# Side-chain swaps in an antibody Fv modelled against a phage-related protein

The target is a phage-related protein from Bacillales, possibly a single domain of it. The site is a helical stretch rich in aromatic residues and lysines, together with its neighbouring loops and strands.

Target sequence: MFIIQNIETEFYLKHNGSESLEHPYIEVACPGDAEAFSSLKHAKYAVTWYCDMFKKWRIIDVYEGKSYVKNKIFEFVLEEAM

Starting Fv: VH: EVQLQQSGAELVRAGSSVKMSCKASGYTLTYAIYNWVKQRPGQGLEWIGYIFTYNGNTKYNEKFKGKTTLTVDKSSSTAYMQLRSLTSEDSAVYFCARWDYGSAYYQEDYWGQGTTLTVSS VL: DIQMTQTTSSLSASLGDRVTISCRASQDIDFFLNWYQQKPDGTVSLLIYYEDNLQSGVPSRFSGSGSGTDYSLTISNLEQEDIATYFCQQDNPQSFTFGGGTKLEIK

Modelled complex:
């Protein structure tokens, strides 16, 4: 189970509905309200195409307690804890 | 459903410039990417660049930097591509394609019919 | 700069055949690979996005697979309407490069 967090604000990505007139995703404070992704692969796609590309995001593996971020060459790598 | 209507065929002289349009019908999205793609006769598809409607940010294939300018008019839902210093190598069909943001479970992608550009000497 | 290679430029097959079209990236593209169909009239449409996701309205006989640098499009029950040129495209948003295309014809 994966969720996506804005690194600066620490808010979480949430789908705001199927309406195409507004940004389809919003940021929410509670991780329990965050959009859940079934795999790291799906979460990577969402960070790439559904998140604001001018902000920085992390993917959190809720079950394993690991996080992933894009490095300088735009690869998703395990984020070091510290 | 979104449909992309591109401007009509162009016949222009070498050395001049041309500006072609790509008008979206249907509902307007704040978050869309308009890609432009070149196809010479009998050849494959070549990515030119894109423009992001939210902030007007552009990304160009290095081959087309200096040749191409991409703009968007949000109020008319129209993307534009200008090509300058035209040569016979610029004779091609040019497509616009709109990549819309959606949920993680599906993607929306729309292509225009293409604009044929012929550059005469 | 990521280059996409489709080594087979043309392919002939019979109706009902299973056809596989290959695509190779110059570096790992982490499943950021789409497949497009261009009909003989020039119409371009998305078939598959992000390696294996079938676009809405595309027949289930189309499927995608692959990882890393090597990707494939499979058509499992070739029909007359599948006469087209098929392009792979990487879309890591730093660039959007296409393969050279594979033209599919019916024998």
């Amino acid at each position: 189970m994966f969720i996506i967090q804005n690194i600066e604000t620490e808010f979480y990505l949430k789908h705001n509905g199927s309406e195409s007139l507004e940004h389809p995703y919003i940021e929410v404070a509670c991780p329990g309200d965050a959009e859940a992704f079934s795999s790291l692969k799906h979460a990577k796609y969402a960070v790439t195409w559904y998140c604001d590309m001018f902000k920085k995001w992390r993917i959190i593996d809720v079950y394993e307690g690991k996080s992933y971020v894009k490095n300088k060459i735009f690869e998703f790598v395990l984020e070091e804890a510290m | 459903e979104v449909q992309l209507q591109q401007s009509g065929a162009e016949l222009v002289r070498a050395g001049s410039s041309v500006k072609m349009s790509c008008k979206a019908s249907g509902y307007t999205l704040t978050y869309a990417i308009y890609n432009w793609v070149k196809q010479r006769p009998g050849q494959g598809l070549e990515w030119i660049g894109y423009i992001f409607t939210y902030n007007g940010n552009t990304k160009y294939n290095e081959k087309f930097k200096g040749k191409t300018t991409l703009t968007v008019d949000k109020s008319s839902s129209t993307a534009y591509m200008q090509l300058r210093s035209l040569t016979s190598e610029d004779s091609a069909v040019y497509f616009c394609a709109r990549w819309d943001y959606g949920s993680a479970y599906y993607q929306e992608d729309y292509w225009g019919q293409g604009t044929t550009l012929t550059v005469s000497s | 700069d990521i280059q996409m290679t489709q080594t087979t430029s043309s392919l002939s097959a019979s109706l009902g055949d299973r056809v596989t079209i290959s695509c190779r990236a110059s570096q790992d593209i982490d499943f950021f690979l789409n497949w497009y169909q261009q009909k003989p009239d020039g119409t371009v449409s998305l078939l598959i996005y992000y390696e294996d996701n079938l676009q809405s309205g595309v027949p289930s006989r189309f499927s995608g697979s692959g990882s890393g640098t090597d990707y494939s499009l499979t058509i499992s029950n070739l029909e007359q309407e599948d006469i087209a040129t098929y392009f792979c495209q990487q879309d890591n948003p730093q660039s959007f490069t296409f393969g050279g295309g594979t033209k599919l014809e019916i024998k």

All structures and outcomes here come from prediction, and none is a laboratory measurement. Numbering is sequential along each chain; residues marked VH or VL are the binder's, and unmarked ones are the target's. Each step is compared with the template, the best design so far.

## Step 1: VH tyrosine 101 to leucine, VL glutamine 94 to glutamate

VH Tyr101 packs against Trp49, and VL Gln94 against Phe74. Predicted affinity is essentially unchanged, and the template stays. The leucine rests on Tyr50, the glutamate has no steady partner, and VH Tyr31 gains contacts that may offset the losses.

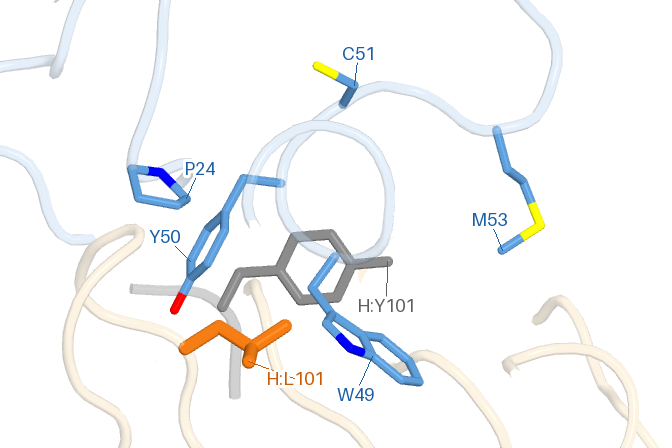
VH tyrosine 101 to leucine near Trp49 and Tyr50, with the old side chain gray, the new one orange and target residues blue. In every panel, a dashed line is a polar contact in that particular model; some don't hold up in repeat predictions, and the text doesn't count them.

## Step 2: VH tyrosine 31 to leucine, VL proline 93 to glutamate

VH Tyr31 lies against His23, and VL Pro93 against Thr48 and Trp49. The pair is strongly disfavored by the calculation. No reliable pose emerges; losing an aromatic ring or placing a charge beside Trp49 could each be responsible.

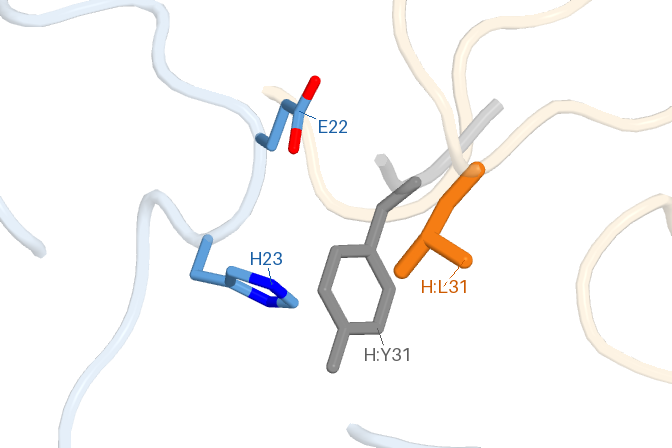
VH tyrosine 31 to leucine, with Glu22 and His23.

## Step 3: VH tyrosine 101 to phenylalanine, VL aspartate 52 to tryptophan

VH Tyr101 contacts Trp49, while VL Asp52 forms a salt bridge with Lys41. Predicted affinity is lower. The Fv docks differently, with the phenylalanine on Met1, Ile3 and Val62 and the tryptophan unengaged. The lost salt bridge may have helped fix the original orientation.

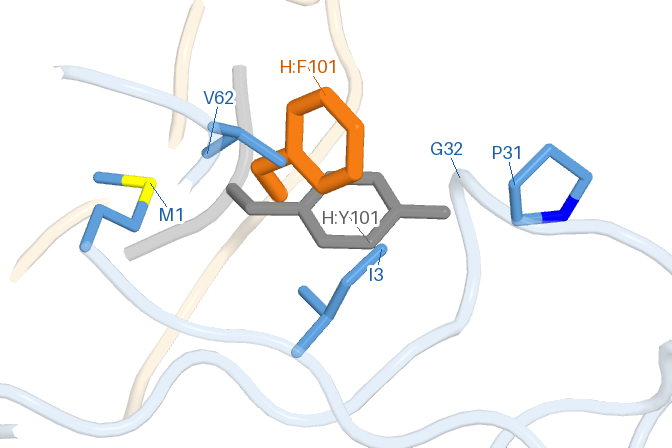
VH tyrosine 101 to phenylalanine near Met1, Ile3 and Val62, with the old binder laid onto the new pose.

## Step 4: VH asparagine 55 to alanine, VL phenylalanine 96 to valine

VH Asn55 touches Phe54, and VL Phe96 touches Trp49. The swaps are predicted to be severely damaging. The model cannot place the Fv with confidence, perhaps because both replacements are too short to reach their aromatic partners.

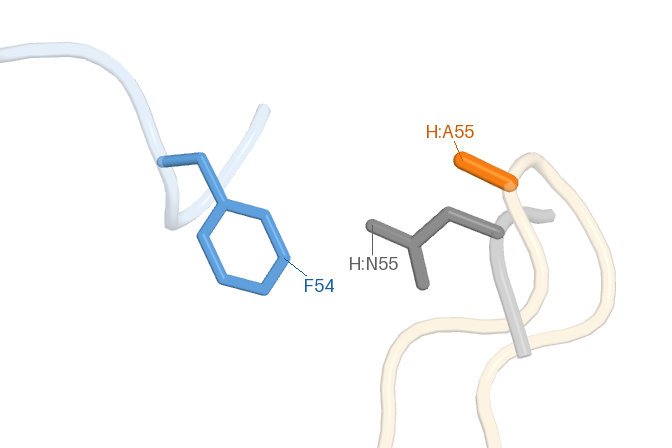
VH asparagine 55 to alanine, with Phe54.

## Step 5: VH asparagine 55 to tryptophan, VL phenylalanine 32 to aspartate

VH Asn55 sits against Phe54, and VL Phe32 against Thr48. This combination is predicted to destabilize the complex greatly, and the pose becomes uncertain. Crowding by the tryptophan and burial of the aspartate are both plausible causes.

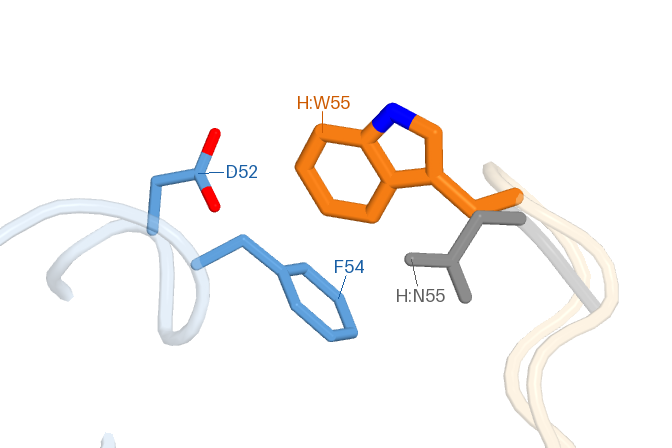
VH asparagine 55 to tryptophan near Asp52 and Phe54, with the variant laid onto the earlier pose.

## Step 6: VL glutamine 94 to isoleucine

VL Gln94 packs against Phe74. The predicted effect is negative. Isoleucine only grazes Met53, and VL Pro93 loses Thr48 and Trp49, suggesting that a β-branched residue here unsettles the loop.

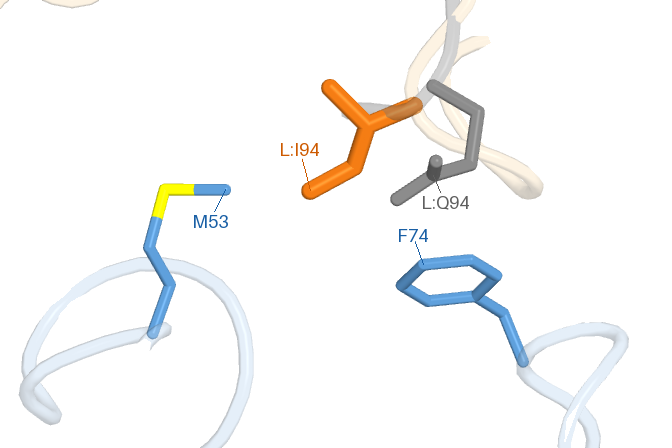
VL glutamine 94 to isoleucine, with Met53 and Phe74.

## Step 7: VH leucine 29 to tyrosine, VL asparagine 53 to aspartate

VH Leu29 contacts Leu21, whereas VL Asn53 has no steady partner. Predicted affinity is higher, and this design becomes the template. The tyrosine keeps Leu21, neighbouring VH Thr30 gains hydrogen bonds to the Leu21 backbone, and the aspartate hydrogen-bonds to His42. Either set of new polar contacts could explain the gain.

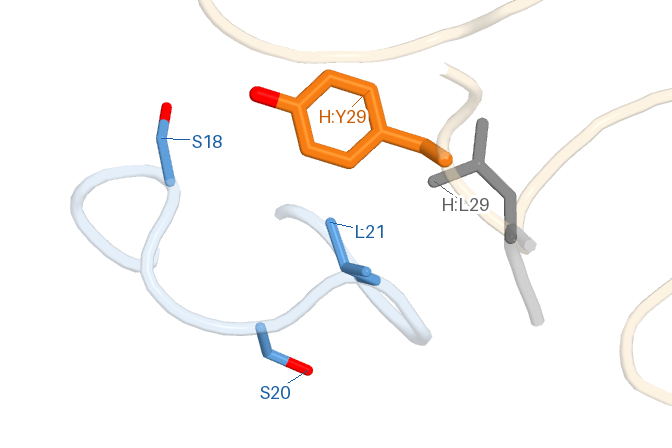
VH leucine 29 to tyrosine, with Ser18, Ser20 and Leu21.

## Step 8: VH tyrosine 101 to leucine, VL glutamine 94 to glutamate

In this template VH Tyr101 packs against Trp49 and Tyr50, and VL Gln94 against Phe74. The pair is again predicted to be tolerated, without benefit, and is not kept. Both new side chains merely brush the target, so close packing here seems dispensable.

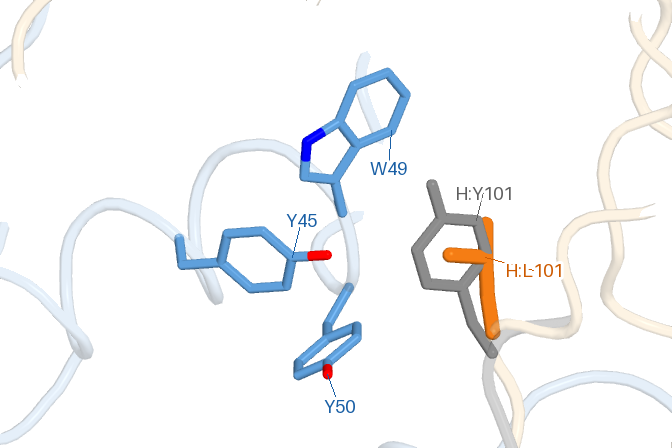
VH tyrosine 101 to leucine, with Tyr45, Trp49 and Tyr50.

## Step 9: VH tyrosine 105 to arginine, VL phenylalanine 32 to asparagine

VH Tyr105 lies on Phe37 and hydrogen-bonds to the Ala36 backbone; VL Phe32 covers Lys44, Tyr45 and Thr48. The calculation disfavors the swaps. Neither replacement holds a contact, probably because these surfaces suit broad rings better than flexible polar groups.

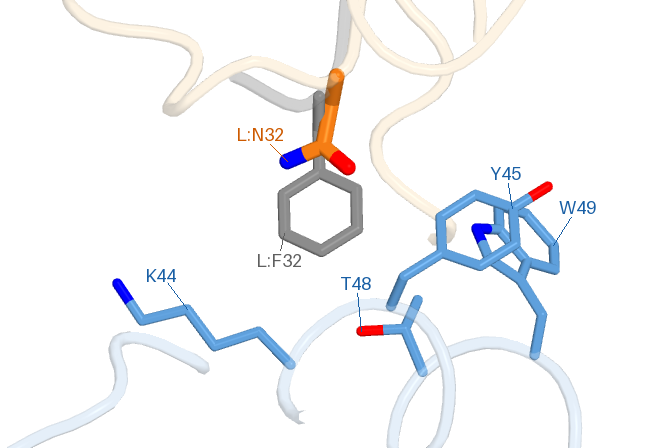
VL phenylalanine 32 to asparagine, with Lys44, Tyr45, Thr48 and Trp49.

## Step 10: VL asparagine 92 to lysine

VL Asn92 lightly touches Phe74. Predicted affinity is lower, even though the lysine forms a salt bridge with Glu75. That bridge may not repay the cost of desolvation, and VL Asp30 also stops packing against Lys44.

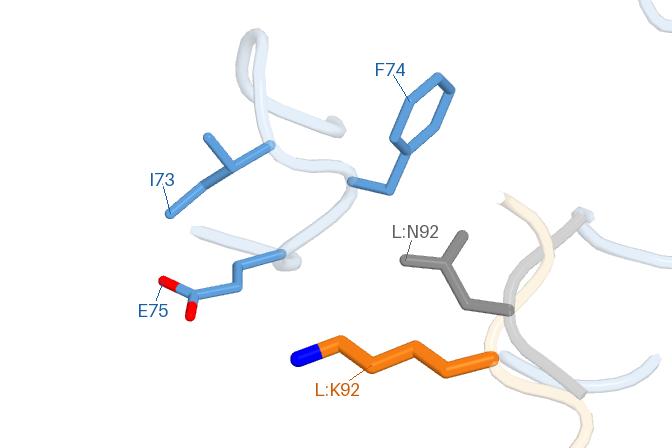
VL asparagine 92 to lysine, with Ile73, Phe74 and Glu75.

## Step 11: VH isoleucine 33 to tyrosine, VH phenylalanine 52 to isoleucine

VH Ile33 contacts Trp49, and VH Phe52 contacts Met53. The predicted effect is neutral, so the template stands. The tyrosine spans Trp49 and Met53 while the isoleucine scarcely reaches Met53, so one ring may substitute for the other.

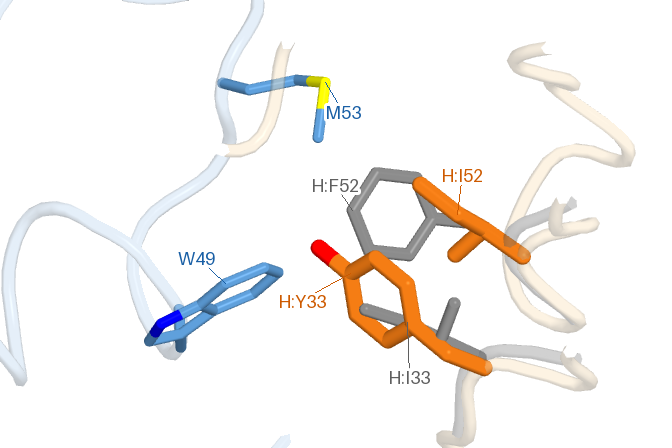
VH isoleucine 33 to tyrosine and VH phenylalanine 52 to isoleucine, with Trp49 and Met53.

## Step 12: VH tyrosine 31 to glutamate, VH tyrosine 54 to leucine

VH Tyr31 packs against His23 and Pro24 and hydrogen-bonds to the Leu21 and Trp49 backbones; VH Tyr54 skims Glu22 and Asp52. The swaps are predicted to be damaging. The leucine reaches His23, but the glutamate touches only the like-charged Glu22, which probably replaces the tyrosine's network poorly.

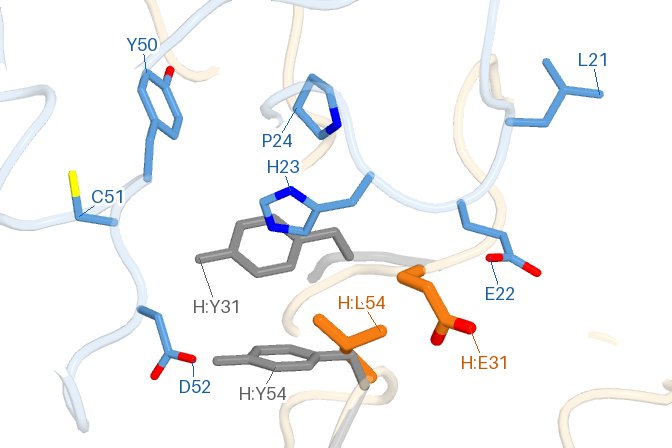
VH tyrosine 31 to glutamate and VH tyrosine 54 to leucine, with Leu21, Glu22, His23 and Pro24.

## Step 13: VH asparagine 55 to leucine

VH Asn55 now only brushes Phe54. The swap is predicted to destabilize the complex. Leucine packs more fully against Phe54, so the contacts do not explain the result.

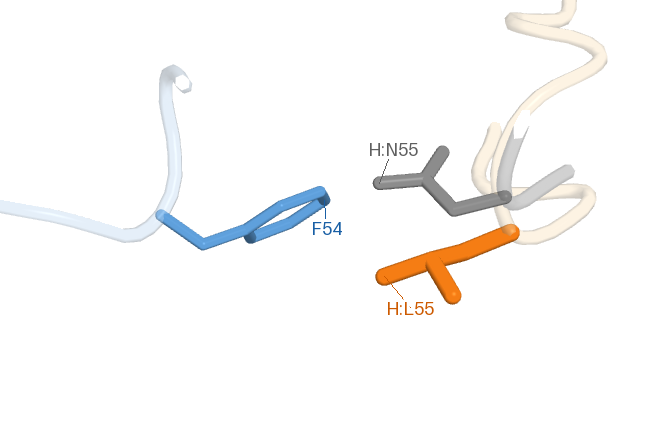
VH asparagine 55 to leucine, with Phe54.

## Step 14: VH alanine 104 to proline, VL glutamine 94 to glutamate

VH Ala104 makes a backbone hydrogen bond to Tyr50, and VL Gln94 contacts Phe74. The pair is favored by the calculation and enters the template. Proline nestles among His15, Tyr25, Glu35, Phe37 and Tyr50, while the glutamate meets Ile73. A rigid ring filling this largely aromatic pocket is a plausible reason, although neither swap is tested alone.

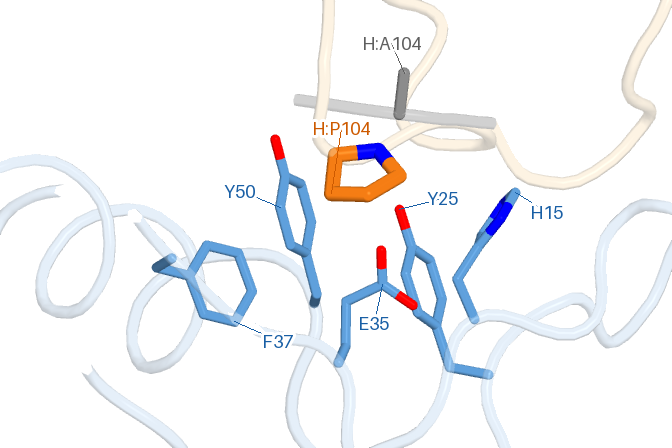
VH alanine 104 to proline, with His15, Tyr25, Glu35, Phe37 and Tyr50.

## Step 15: VH tyrosine 54 to arginine, VL isoleucine 29 to serine

VH Tyr54 rests on His23, and VL Ile29 on Phe74. Predicted affinity is far lower. The pose shifts: arginine hydrogen-bonds to the Tyr50 backbone, serine loses the target, and VH Thr30 releases Leu21. Either the arginine's new attachment or the missing isoleucine could drive the displacement.

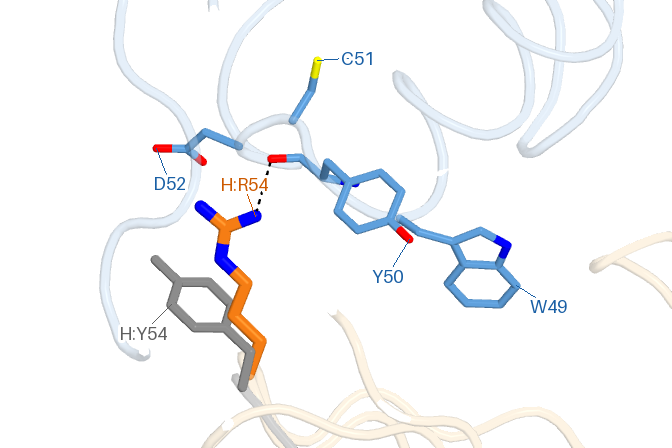
VH tyrosine 54 to arginine near Trp49, Tyr50 and Asp52, with the old binder laid onto the new pose.

## Step 16: VL phenylalanine 96 to leucine

VL Phe96 packs against Trp49. The swap is predicted to be advantageous and is carried forward. Leucine hardly touches Trp49, but VH Ile33 and VH Tyr50 now close onto it. A modest trim apparently lets the tryptophan settle against VH, whereas the valine of step 4 may remove too much.

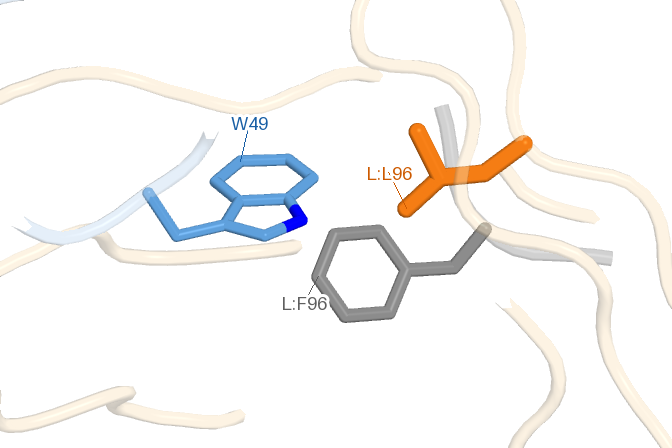
VL phenylalanine 96 to leucine, with Trp49.

## Step 17: VH tyrosine 105 to valine, VL glutamate 51 to glutamine

VH Tyr105 lies on Glu35 and Phe37, hydrogen-bonding to Glu35 and the Ala36 backbone; VL Glu51 forms a salt bridge with Lys41. The predicted effect is negative. Valine touches Phe37 and His42 without those hydrogen bonds, and glutamine keeps a hydrogen bond to Lys41. Either weakened polar interaction could matter.

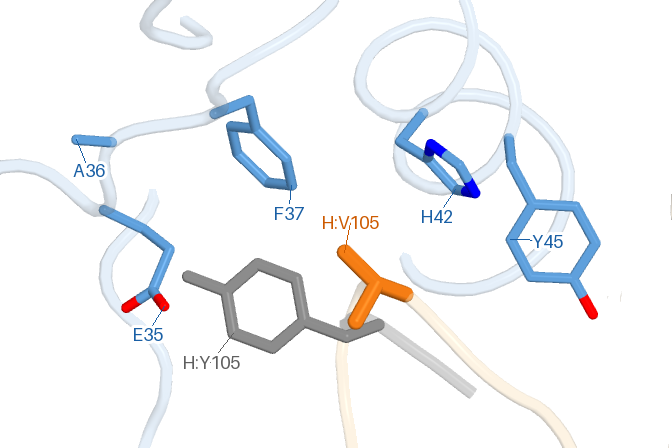
VH tyrosine 105 to valine, with Glu35, Ala36, Phe37 and His42.

## Step 18: VH tyrosine 54 to serine, VL glutamate 51 to glutamine

VH Tyr54 contacts His23, and VL Glu51 pairs with Lys41. Predicted affinity barely moves, and the template is retained. Serine loses contact, while glutamine again hydrogen-bonds to Lys41. Both original side chains seem expendable, which points to the loss of VH Tyr105 as the likelier cause in step 17.

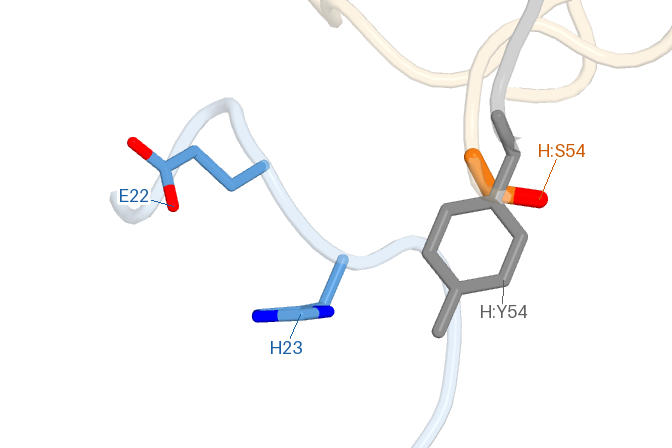
VH tyrosine 54 to serine, with Glu22 and His23.

## The resulting design and what the target wants

The best design comes from step 16 and carries VH Tyr29, VH Pro104, VL Asp53, VL Glu94 and VL Leu96. Its predicted affinity is far higher than at the start, and its interface is modelled with confidence.

Final Fv: VH: EVQLQQSGAELVRAGSSVKMSCKASGYTYTYAIYNWVKQRPGQGLEWIGYIFTYNGNTKYNEKFKGKTTLTVDKSSSTAYMQLRSLTSEDSAVYFCARWDYGSPYYQEDYWGQGTTLTVSS VL: DIQMTQTTSSLSASLGDRVTISCRASQDIDFFLNWYQQKPDGTVSLLIYYEDDLQSGVPSRFSGSGSGTDYSLTISNLEQEDIATYFCQQDNPESLTFGGGTKLEIK

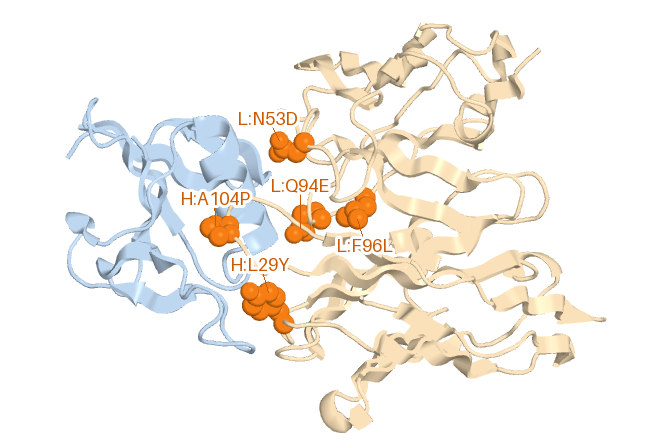
The whole final complex, with the target pale blue, the binder pale orange and side chains that differ from the start as orange spheres.

The predictions favor a largely hydrophobic cradle for Trp49, built from VH Ile33, VH Tyr50, VH Trp99, VH Tyr101 and VL Pro93, with leucine at VL 96 leaving room. They favor aromatic rings at VL 32 over the helix, at VH 31 against Pro24 and at VH 105, where tyrosine also hydrogen-bonds to Glu35 and Ala36. Proline at VH 104 appears to suit the pocket beside Phe37 and Tyr50.

Around this core, the preferred designs present acidic groups at VL 30, 52 and 53 to Lys44, Lys41 and His42, and hold the Leu21 backbone through VH Thr30. VL 51 appears to accept glutamine, and VH 54 serine.

The calculations argue against replacing VH Asn55, or introducing isoleucine at VL 94 or lysine at VL 92. On the evidence of paired swaps, they also discourage stripping the rings from VH 31, VH 105 and VL 32. An added contact does not in itself raise predicted affinity.